A tyrosine on a helix of the target lay between the two chains of the starting antibody, touched by both. The target was a bacterial DUF2442 domain-containing protein, and the binder was an antibody Fv, a pair of heavy-chain and light-chain variable domains.

Target sequence: MFTEVVKAEYAGGYRVRLWFNDHVEKTVDLENSLRGKVFEPLKNPELFKRFSVKFNTIEWENGADFAPEYLYALPVAD

Starting antibody: VH: EVQLQQSGAELVRPGALVKLSCKASGFTSNKFMFHWVKQRPEQGLEWIGWINRLDGEIIYDPRFRGKASITADTSSNTAYLQLSSLTSEDAAVYYCATAPYLHSPDAKYWGQGTTLTVSA VL: DIQMTQSPSSLFASLGGKVTITCKASQDVEILLAWFQHKPGKGPRLLIHYTFILAPGIPSRFSGSGSGRDYSFSISNLEPEDIATYYCLQTFGGLTFGGGTKLEIK

This is the structural model for those sequences.
Amino acid sequence: MFTEVVKAEYAGGYRVRLWFNDHVEKTVDLENSLRGKVFEPLKNPELFKRFSVKFNTIEWENGADFAPEYLYALPVAD
Amino acid sequence: EVQLQQSGAELVRPGALVKLSCKASGFTSNKFMFHWVKQRPEQGLEWIGWINRLDGEIIYDPRFRGKASITADTSSNTAYLQLSSLTSEDAAVYYCATAPYLHSPDAKYWGQGTTLTVSA
Amino acid sequence: DIQMTQSPSSLFASLGGKVTITCKASQDVEILLAWFQHKPGKGPRLLIHYTFILAPGIPSRFSGSGSGRDYSFSISNLEPEDIATYYCLQTFGGLTFGGGTKLEIK
């Protein structure tokens, strides 16, 4: 079964609340995941908030994205 | 549906130059990476470098700088690995691999490999 | 540069048994670790990525665990088709394969 993000919401800071196609719901903290050239602009919180669900994962306007399996594997943030 | 087709086996002389190719098909977006990997039976797998299809960024393992040159043709979704000044140490199977996401590529899809033989 | 120390370099095991392979990174790789199977004449096959997640079509007798610098990979209920060389791969910064583990099944 392929892991897919079906819904995502901004949850403050660098946190995103995620709903997966297997009905798992979790909040993850992506602060330490913003590494690399395409991710560096997302350290600005106003740009970080502007994600959408495309190609079964979260994506930003500049093309930055995460594998849904990576998001699924991350620990729950509180 | 993602497939990587690599060019055929090569037999080359020491000191020569060779260019290997890897054509990707079955992608639904242009956001993916090409990796090149060297495999020698006694030395295992060695990552050579990647090229980011989206922004053109190229990164090499330091051990392959000056030996390897990675390029891509975005119109044909083909990546190339050029190896220069060939020696017996370059005789190996070379794999291309790809990952569909820009964060932490997972090398999910692999080509069939290209065998490079360097004649003495 | 991130170094990966994989152990053991080779294993002998029995059909139906269980083996465990480890990789230690020179720094925290934050679960960005994958496991591959490699057989002669074939390309590497992704088994597990992001430490815990089975690739599509991989049976649940393969498993992974770990965090920080220390990662483990296990195969239970060993079958003859599991004869192969296994590699870890870190994808946190650059890419680094472990040295490999050759599995023999008697």

All structures and binding effects described here were computational predictions, not measurements. Residues were numbered sequentially along each chain, not by an antibody numbering scheme.

The tyrosine was target Y70. Just before it ran a loop containing target D65, F66 and A67, against which the antibody laid heavy-chain Y101, L102 and H103 of CDR-H3. Light-chain CDR-L1 and CDR-L2 covered the helix from target E69 to A73. Salt bridges joined heavy-chain K31 to target E59 and D65, and light-chain E30 to target R35. Each variant was compared with the parent sequence, the best design up to that point.

Heavy-chain H103->G + P105->F improved predicted binding. The histidine had rested against target F39, F66 and Y70 and hydrogen-bonded to the backbone of S33. Glycine gave up these contacts but kept a backbone hydrogen bond to target D65 and added one to A67. Phenylalanine reached target F66 and Y70, where proline had made no steady contact. Although light-chain E30 lost its salt bridge in this model, the pair plausibly let the backbone fit more closely while moving the aromatic contact along the loop. Both edits entered the parent sequence.

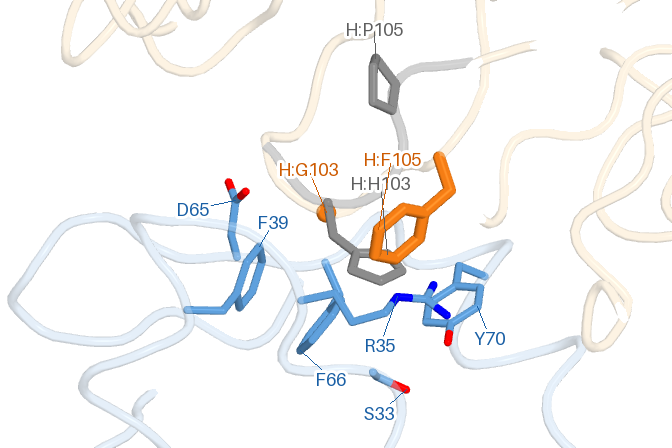
Heavy-chain H103->G + P105->F near target D65, F66 and Y70, with old side chains gray, new ones orange and target residues blue. Each close-up shows one of several predicted models, with close polar atoms joined by dashes; only those that persist from model to model count as bonds in the text.

With heavy-chain Y101->Q + G103->A, predicted binding was greatly reduced. Tyrosine had spanned target T57 and D65 through P68, whereas glutamine missed T57 and P68. Alanine touched target F39 and F66 but lacked glycine's backbone hydrogen bonds, suggesting that even a methyl group could disturb the fit. Neither edit was kept.

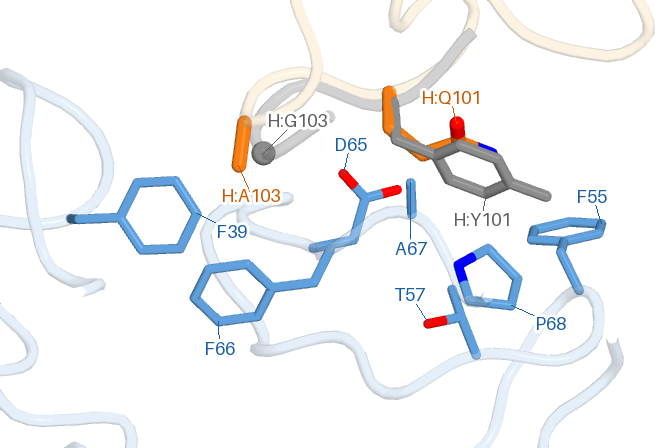
Heavy-chain Y101->Q + G103->A beside target T57, F39 and D65 through P68.

Heavy-chain Y101->L + light-chain Y50->F was predicted to impair binding severely. Leucine only grazed target G63 and D65, leaving the surface that the tyrosine ring had covered. The light-chain phenylalanine still met target E69 and Y70, exchanging A73 for A67. The larger loss of contact was at heavy-chain 101, which made it the likelier cause.

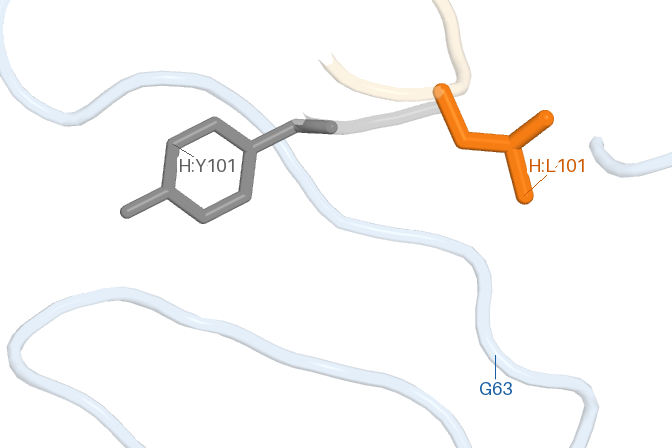
Heavy-chain Y101->L near target G63, with the old binder superimposed on the new pose.

Predicted binding fell with heavy-chain L54->I + Y101->N. Leucine had only brushed target N62 and G63, and isoleucine found no steady partner. Asparagine hydrogen-bonded to target D65 but fell short of T57 and P68. The new polar bond apparently did not make up for the missing ring.

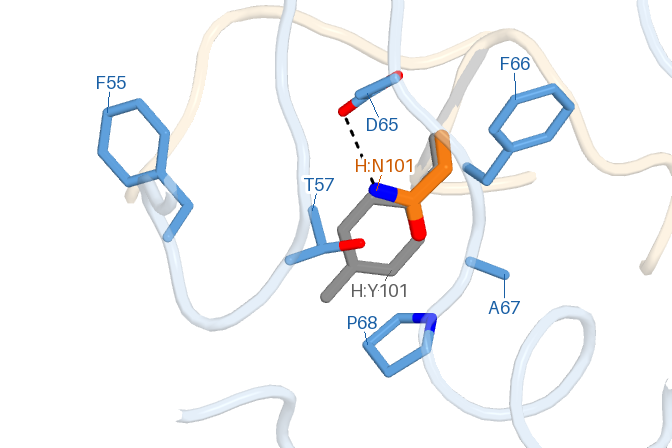
Heavy-chain Y101->N with target T57 and D65 through P68.

Heavy-chain L102->A + light-chain I31->L sharply reduced predicted binding. Alanine preserved the backbone hydrogen bond to target D65 and touched F39, but lost leucine's hold on V38. In the light chain, isoleucine had met target A73 and L74, while its differently branched isomer made no steady contact. Either loss of hydrophobic contact could have mattered.

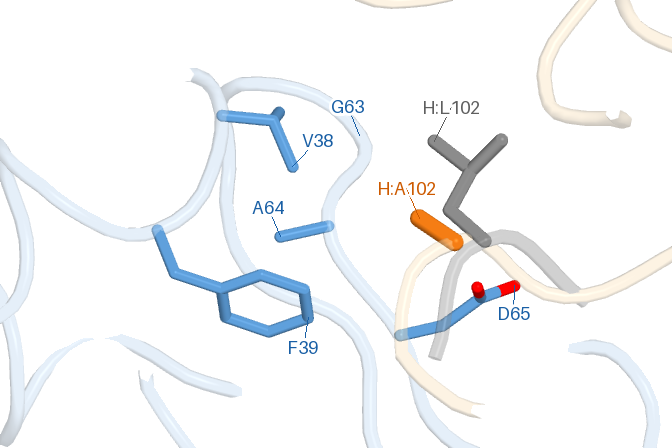
Heavy-chain L102->A near target V38, F39 and D65.

For light-chain L32->Y + F92->Y, predicted binding was also much reduced. The new tyrosines kept their predecessors' contacts with target Y70 and R35, respectively, and each added a hydrogen bond to that partner, the latter through its backbone. Heavy-chain S104 also bonded to the backbone of target A67. These gains did not explain the decline.

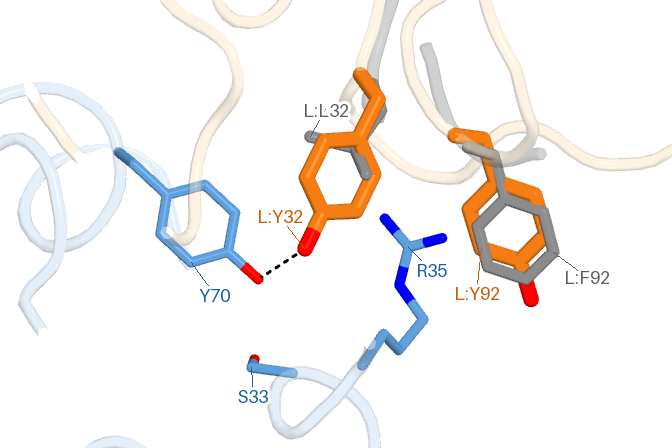
Light-chain L32->Y + F92->Y beside target R35 and Y70.

Heavy-chain M33->I + light-chain F92->G was predicted to improve binding. Neither residue at heavy-chain 33 touched the target steadily. Light-chain G92 replaced the ring's contact with target R35 by a backbone hydrogen bond, and heavy-chain F105 now reached R35 too. Removing the ring may have made room around the arginine, though an indirect effect of the isoleucine remained possible. Both edits were carried forward.

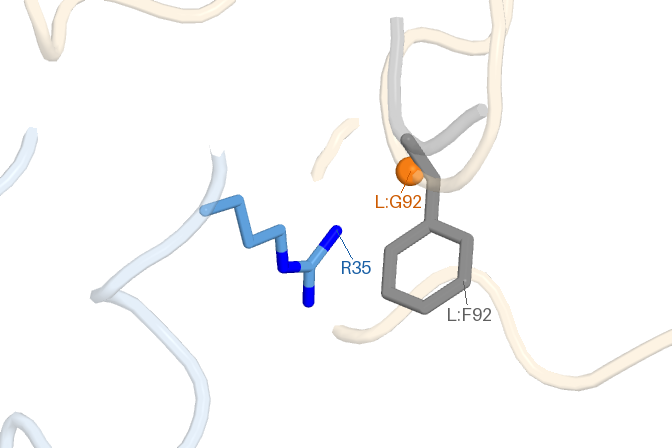
Light-chain F92->G next to target R35.

The variant heavy-chain L102->R + light-chain E30->N had reduced predicted binding. Arginine retained target V38 and the backbone bond to D65 but lost F39, which leucine touched in this parent sequence. Asparagine traded the salt bridge to target R35, present again in the parent sequence, for hydrogen bonds to N32, S33 and Y70. Heavy-chain D106 also came close to target E69, so lost attraction and added repulsion may both have contributed.

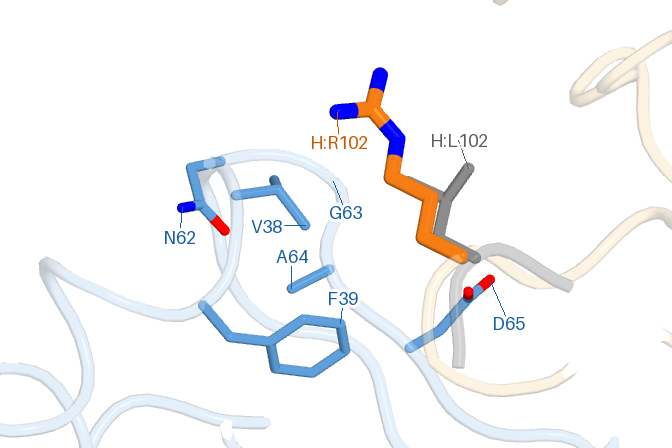
Heavy-chain L102->R near target V38, F39 and D65.

A large drop in predicted binding followed heavy-chain G103->K + K108->I. The new lysine lay against target S33, F39, F66 and Y70, much as the original histidine had, and the backbone bond to A67 disappeared. Heavy-chain F105 lost target R35 and F66, consistent with crowding by the long side chain. At heavy-chain 108, only a marginal contact with target E69 was given up.

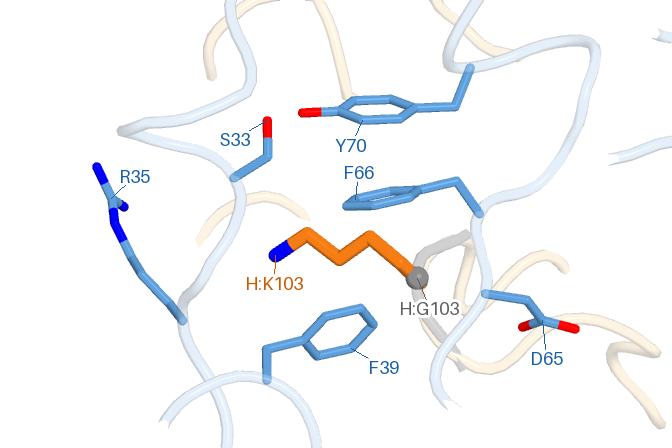
Heavy-chain G103->K among target S33, F39, F66 and Y70.

Heavy-chain G103->V + light-chain G92->Y was predicted to impair binding greatly. Valine touched target F66 but lost the backbone bonds to D65 and A67. Tyrosine kept the backbone bond to target R35 and leaned against that residue, while heavy-chain F105 lost both R35 and F66. Filling the spaces left by the glycines seemed to disrupt neighboring contacts, and a new salt bridge from heavy-chain K108 to target E69 did not compensate.

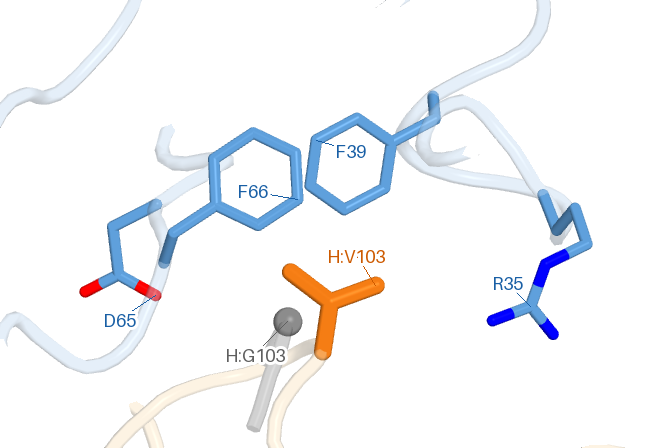
Heavy-chain G103->V near target D65 and F66.

Heavy-chain K31->R + Y101->R left predicted binding far weaker. Lysine had engaged target E59 and the backbone of G63, and tyrosine had covered T57 and D65 through P68. The variant could not be placed reliably on the target, so the arginines' contacts were unknown and gave no explanation.

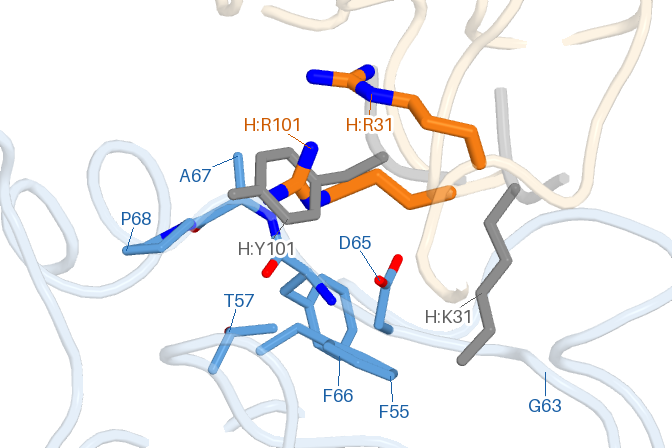
Heavy-chain K31->R + Y101->R with target T57, G63 and D65.

Predicted binding was strongly reduced by heavy-chain Y101->F + L102->W. Phenylalanine preserved all of the tyrosine's contacts. Tryptophan kept target V38 and the bond to D65 but exchanged F39 for G63 and A64, while heavy-chain L54 lost G63. The bulky indole may have fitted poorly, although the missing tyrosine hydroxyl could not be excluded as a cause.

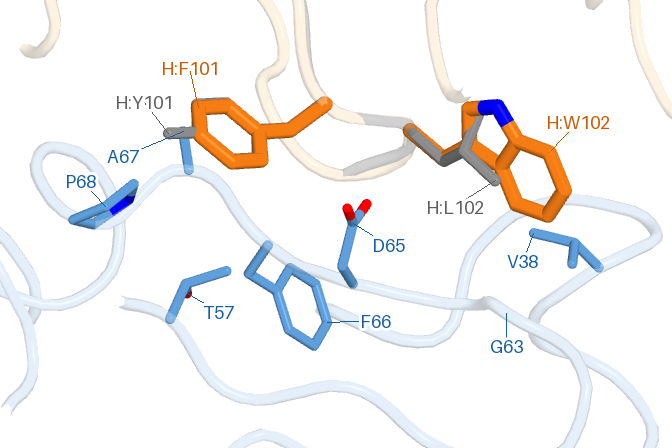
Heavy-chain Y101->F + L102->W against target V38, G63 and D65 through P68.

Heavy-chain Y101->N + light-chain T91->Q lowered predicted binding substantially. Asparagine again bonded to target D65 while missing T57 and P68, and glutamine, like threonine, scarcely reached target R35. Heavy-chain G103 lost its bond to target A67, and heavy-chain F105 lost F66 and Y70, suggesting that the disturbance spread along CDR-H3.

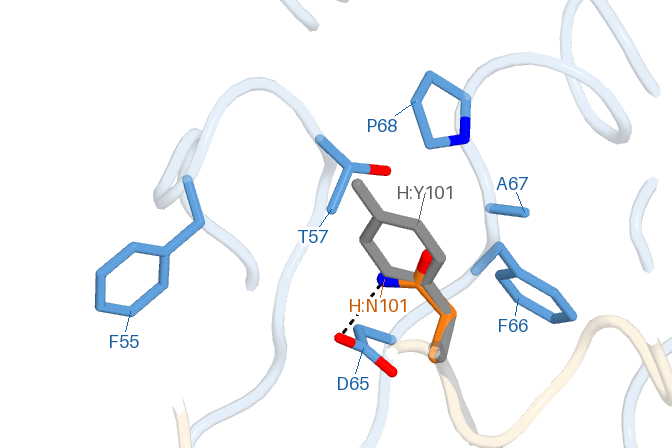
Heavy-chain Y101->N beside target T57, D65 and F66.

With heavy-chain L54->M + light-chain T91->R, predicted binding was much reduced. Methionine touched target V38 instead of G63, and arginine remained at the fringe of target R35. Heavy-chain G103 lost target A67, and heavy-chain F105 lost R35 and F66. Since both replacements of light-chain T91 accompanied such losses, a longer side chain there may have unsettled CDR-H3.

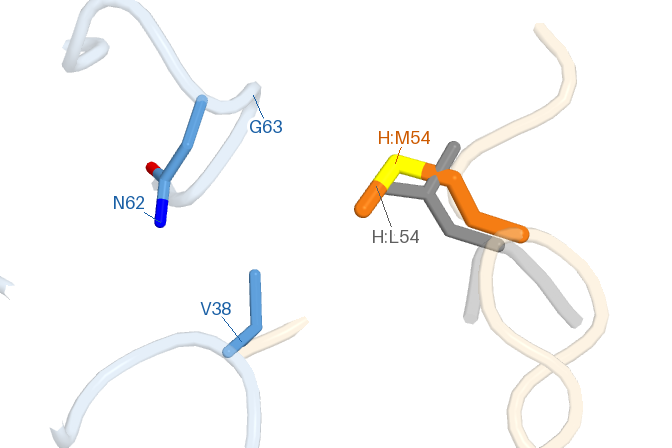
Heavy-chain L54->M near target V38, N62 and G63.

Heavy-chain E57->D + light-chain Y50->R was predicted to impair binding markedly. Glutamate had hydrogen-bonded to the backbone of target K37, which aspartate, a methylene shorter, hardly reached. Arginine bonded to target Y70 but abandoned E69 and A73, which the tyrosine had covered. CDR-H3 contacts thinned as well, so the cost could not be assigned to one site.

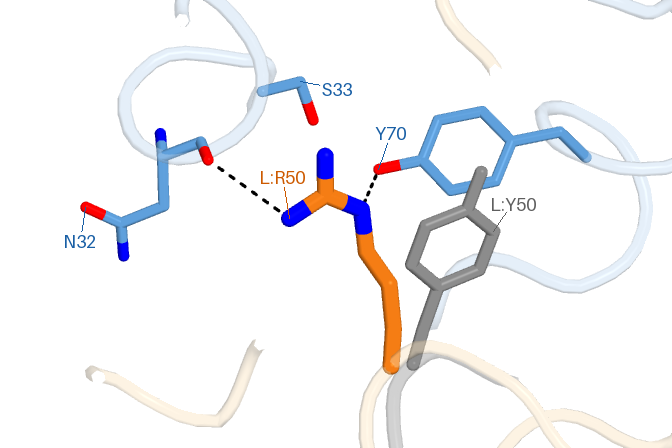
Light-chain Y50->R near target N32, S33 and Y70, with the old binder superimposed on the new pose.

Heavy-chain K31->L + light-chain E30->T reduced predicted binding. The salt bridges to target E59 and R35 both vanished, and neither neutral replacement made steady contact. Heavy-chain D55 gained target K37, but CDR-H3 lost contacts with F66 and A67. The charged pairs had probably helped to position the antibody.

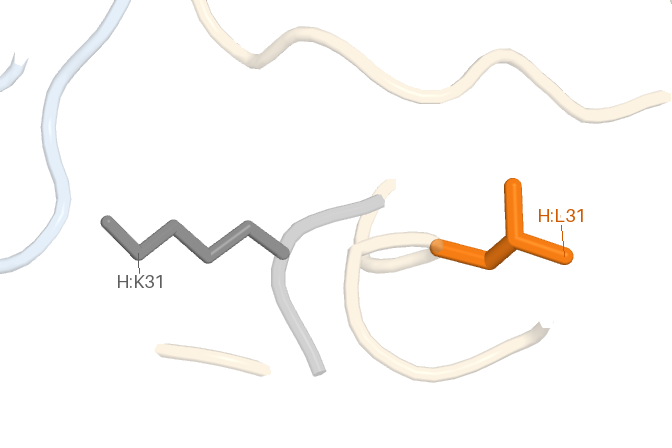
Heavy-chain K31->L, with the old binder superimposed on the new pose and no target residue close enough to be drawn.

Predicted binding was improved by heavy-chain L54->F + F105->Y. Phenylalanine at heavy-chain 54 spanned target V38 and G63, where leucine had reached only G63. The tyrosine lost target F66 but kept R35 and Y70 and hydrogen-bonded to the backbone of S33, a natural partner for a hydroxyl. Either gain might have outweighed the light chain's lost contacts at target A73 and L74. The pair joined the parent sequence.

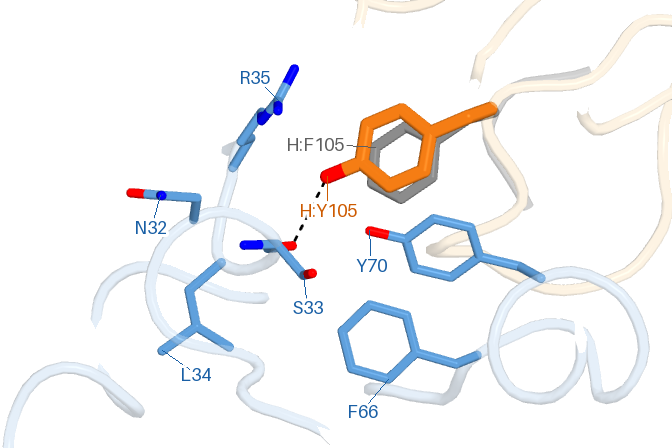
Heavy-chain F105->Y among target S33, R35, F66 and Y70.

Heavy-chain F32->Y + light-chain I53->L left predicted binding essentially unchanged. Neither ring at heavy-chain 32 made steady contact. Leucine kept isoleucine's contact with target Y72 and added E69, suggesting that this position tolerated either shape. The parent sequence was retained.

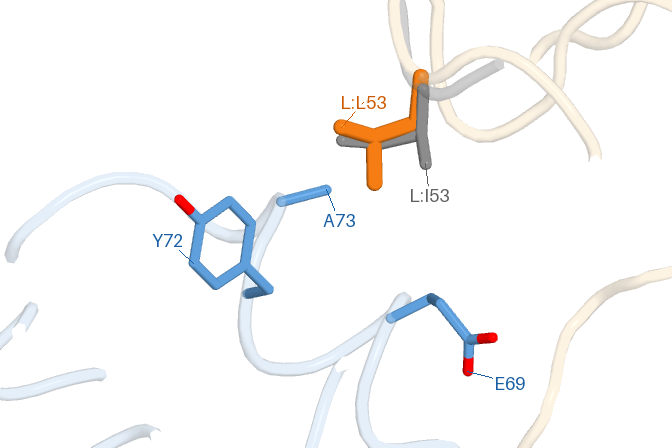
Light-chain I53->L beside target E69, Y72 and A73.

The best design therefore carried heavy-chain M33->I + L54->F + H103->G + P105->Y and light-chain F92->G. Its predicted binding was greatly improved over the start, and its interface was modelled with confidence.

Final antibody: VH: EVQLQQSGAELVRPGALVKLSCKASGFTSNKFIFHWVKQRPEQGLEWIGWINRFDGEIIYDPRFRGKASITADTSSNTAYLQLSSLTSEDAAVYYCATAPYLGSYDAKYWGQGTTLTVSA VL: DIQMTQSPSSLFASLGGKVTITCKASQDVEILLAWFQHKPGKGPRLLIHYTFILAPGIPSRFSGSGSGRDYSFSISNLEPEDIATYYCLQTGGGLTFGGGTKLEIK

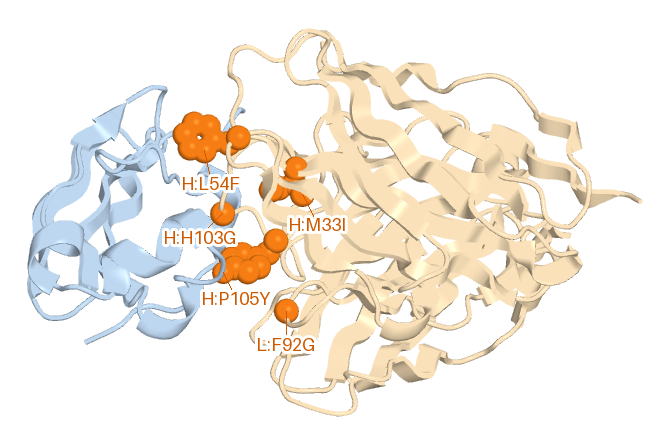
The final complex, with the target pale blue, the binder pale orange and side chains that differ from the start as orange spheres.

Because the edits came in pairs, individual preferences remained inferences. The predictions favored a CDR-H3 fitted closely to the target's D65 to P68 segment: tyrosine at heavy-chain 101 reaching T57 and P68, leucine at 102 against V38 and F39, and glycine at 103 allowing backbone bonds to D65 and A67. An aromatic residue at heavy-chain 105, tyrosine in the best design, covered target R35 and Y70, and another at heavy-chain 54 spanned V38 and G63.

Around this core, the predictions favored charge partners for target E59 and R35 at heavy-chain K31 and light-chain E30, and glutamate's reach at heavy-chain 57. Light-chain I31, L32 and Y50 supplied aliphatic and aromatic cover for the target's Y70 helix, while light-chain G92 left space beside R35. The changes to avoid were replacing heavy-chain Y101, adding a side chain at heavy-chain 103, adding bulk at light-chain 91 or 92, and giving up salt bridges or hydrophobic contact for extra hydrogen bonds.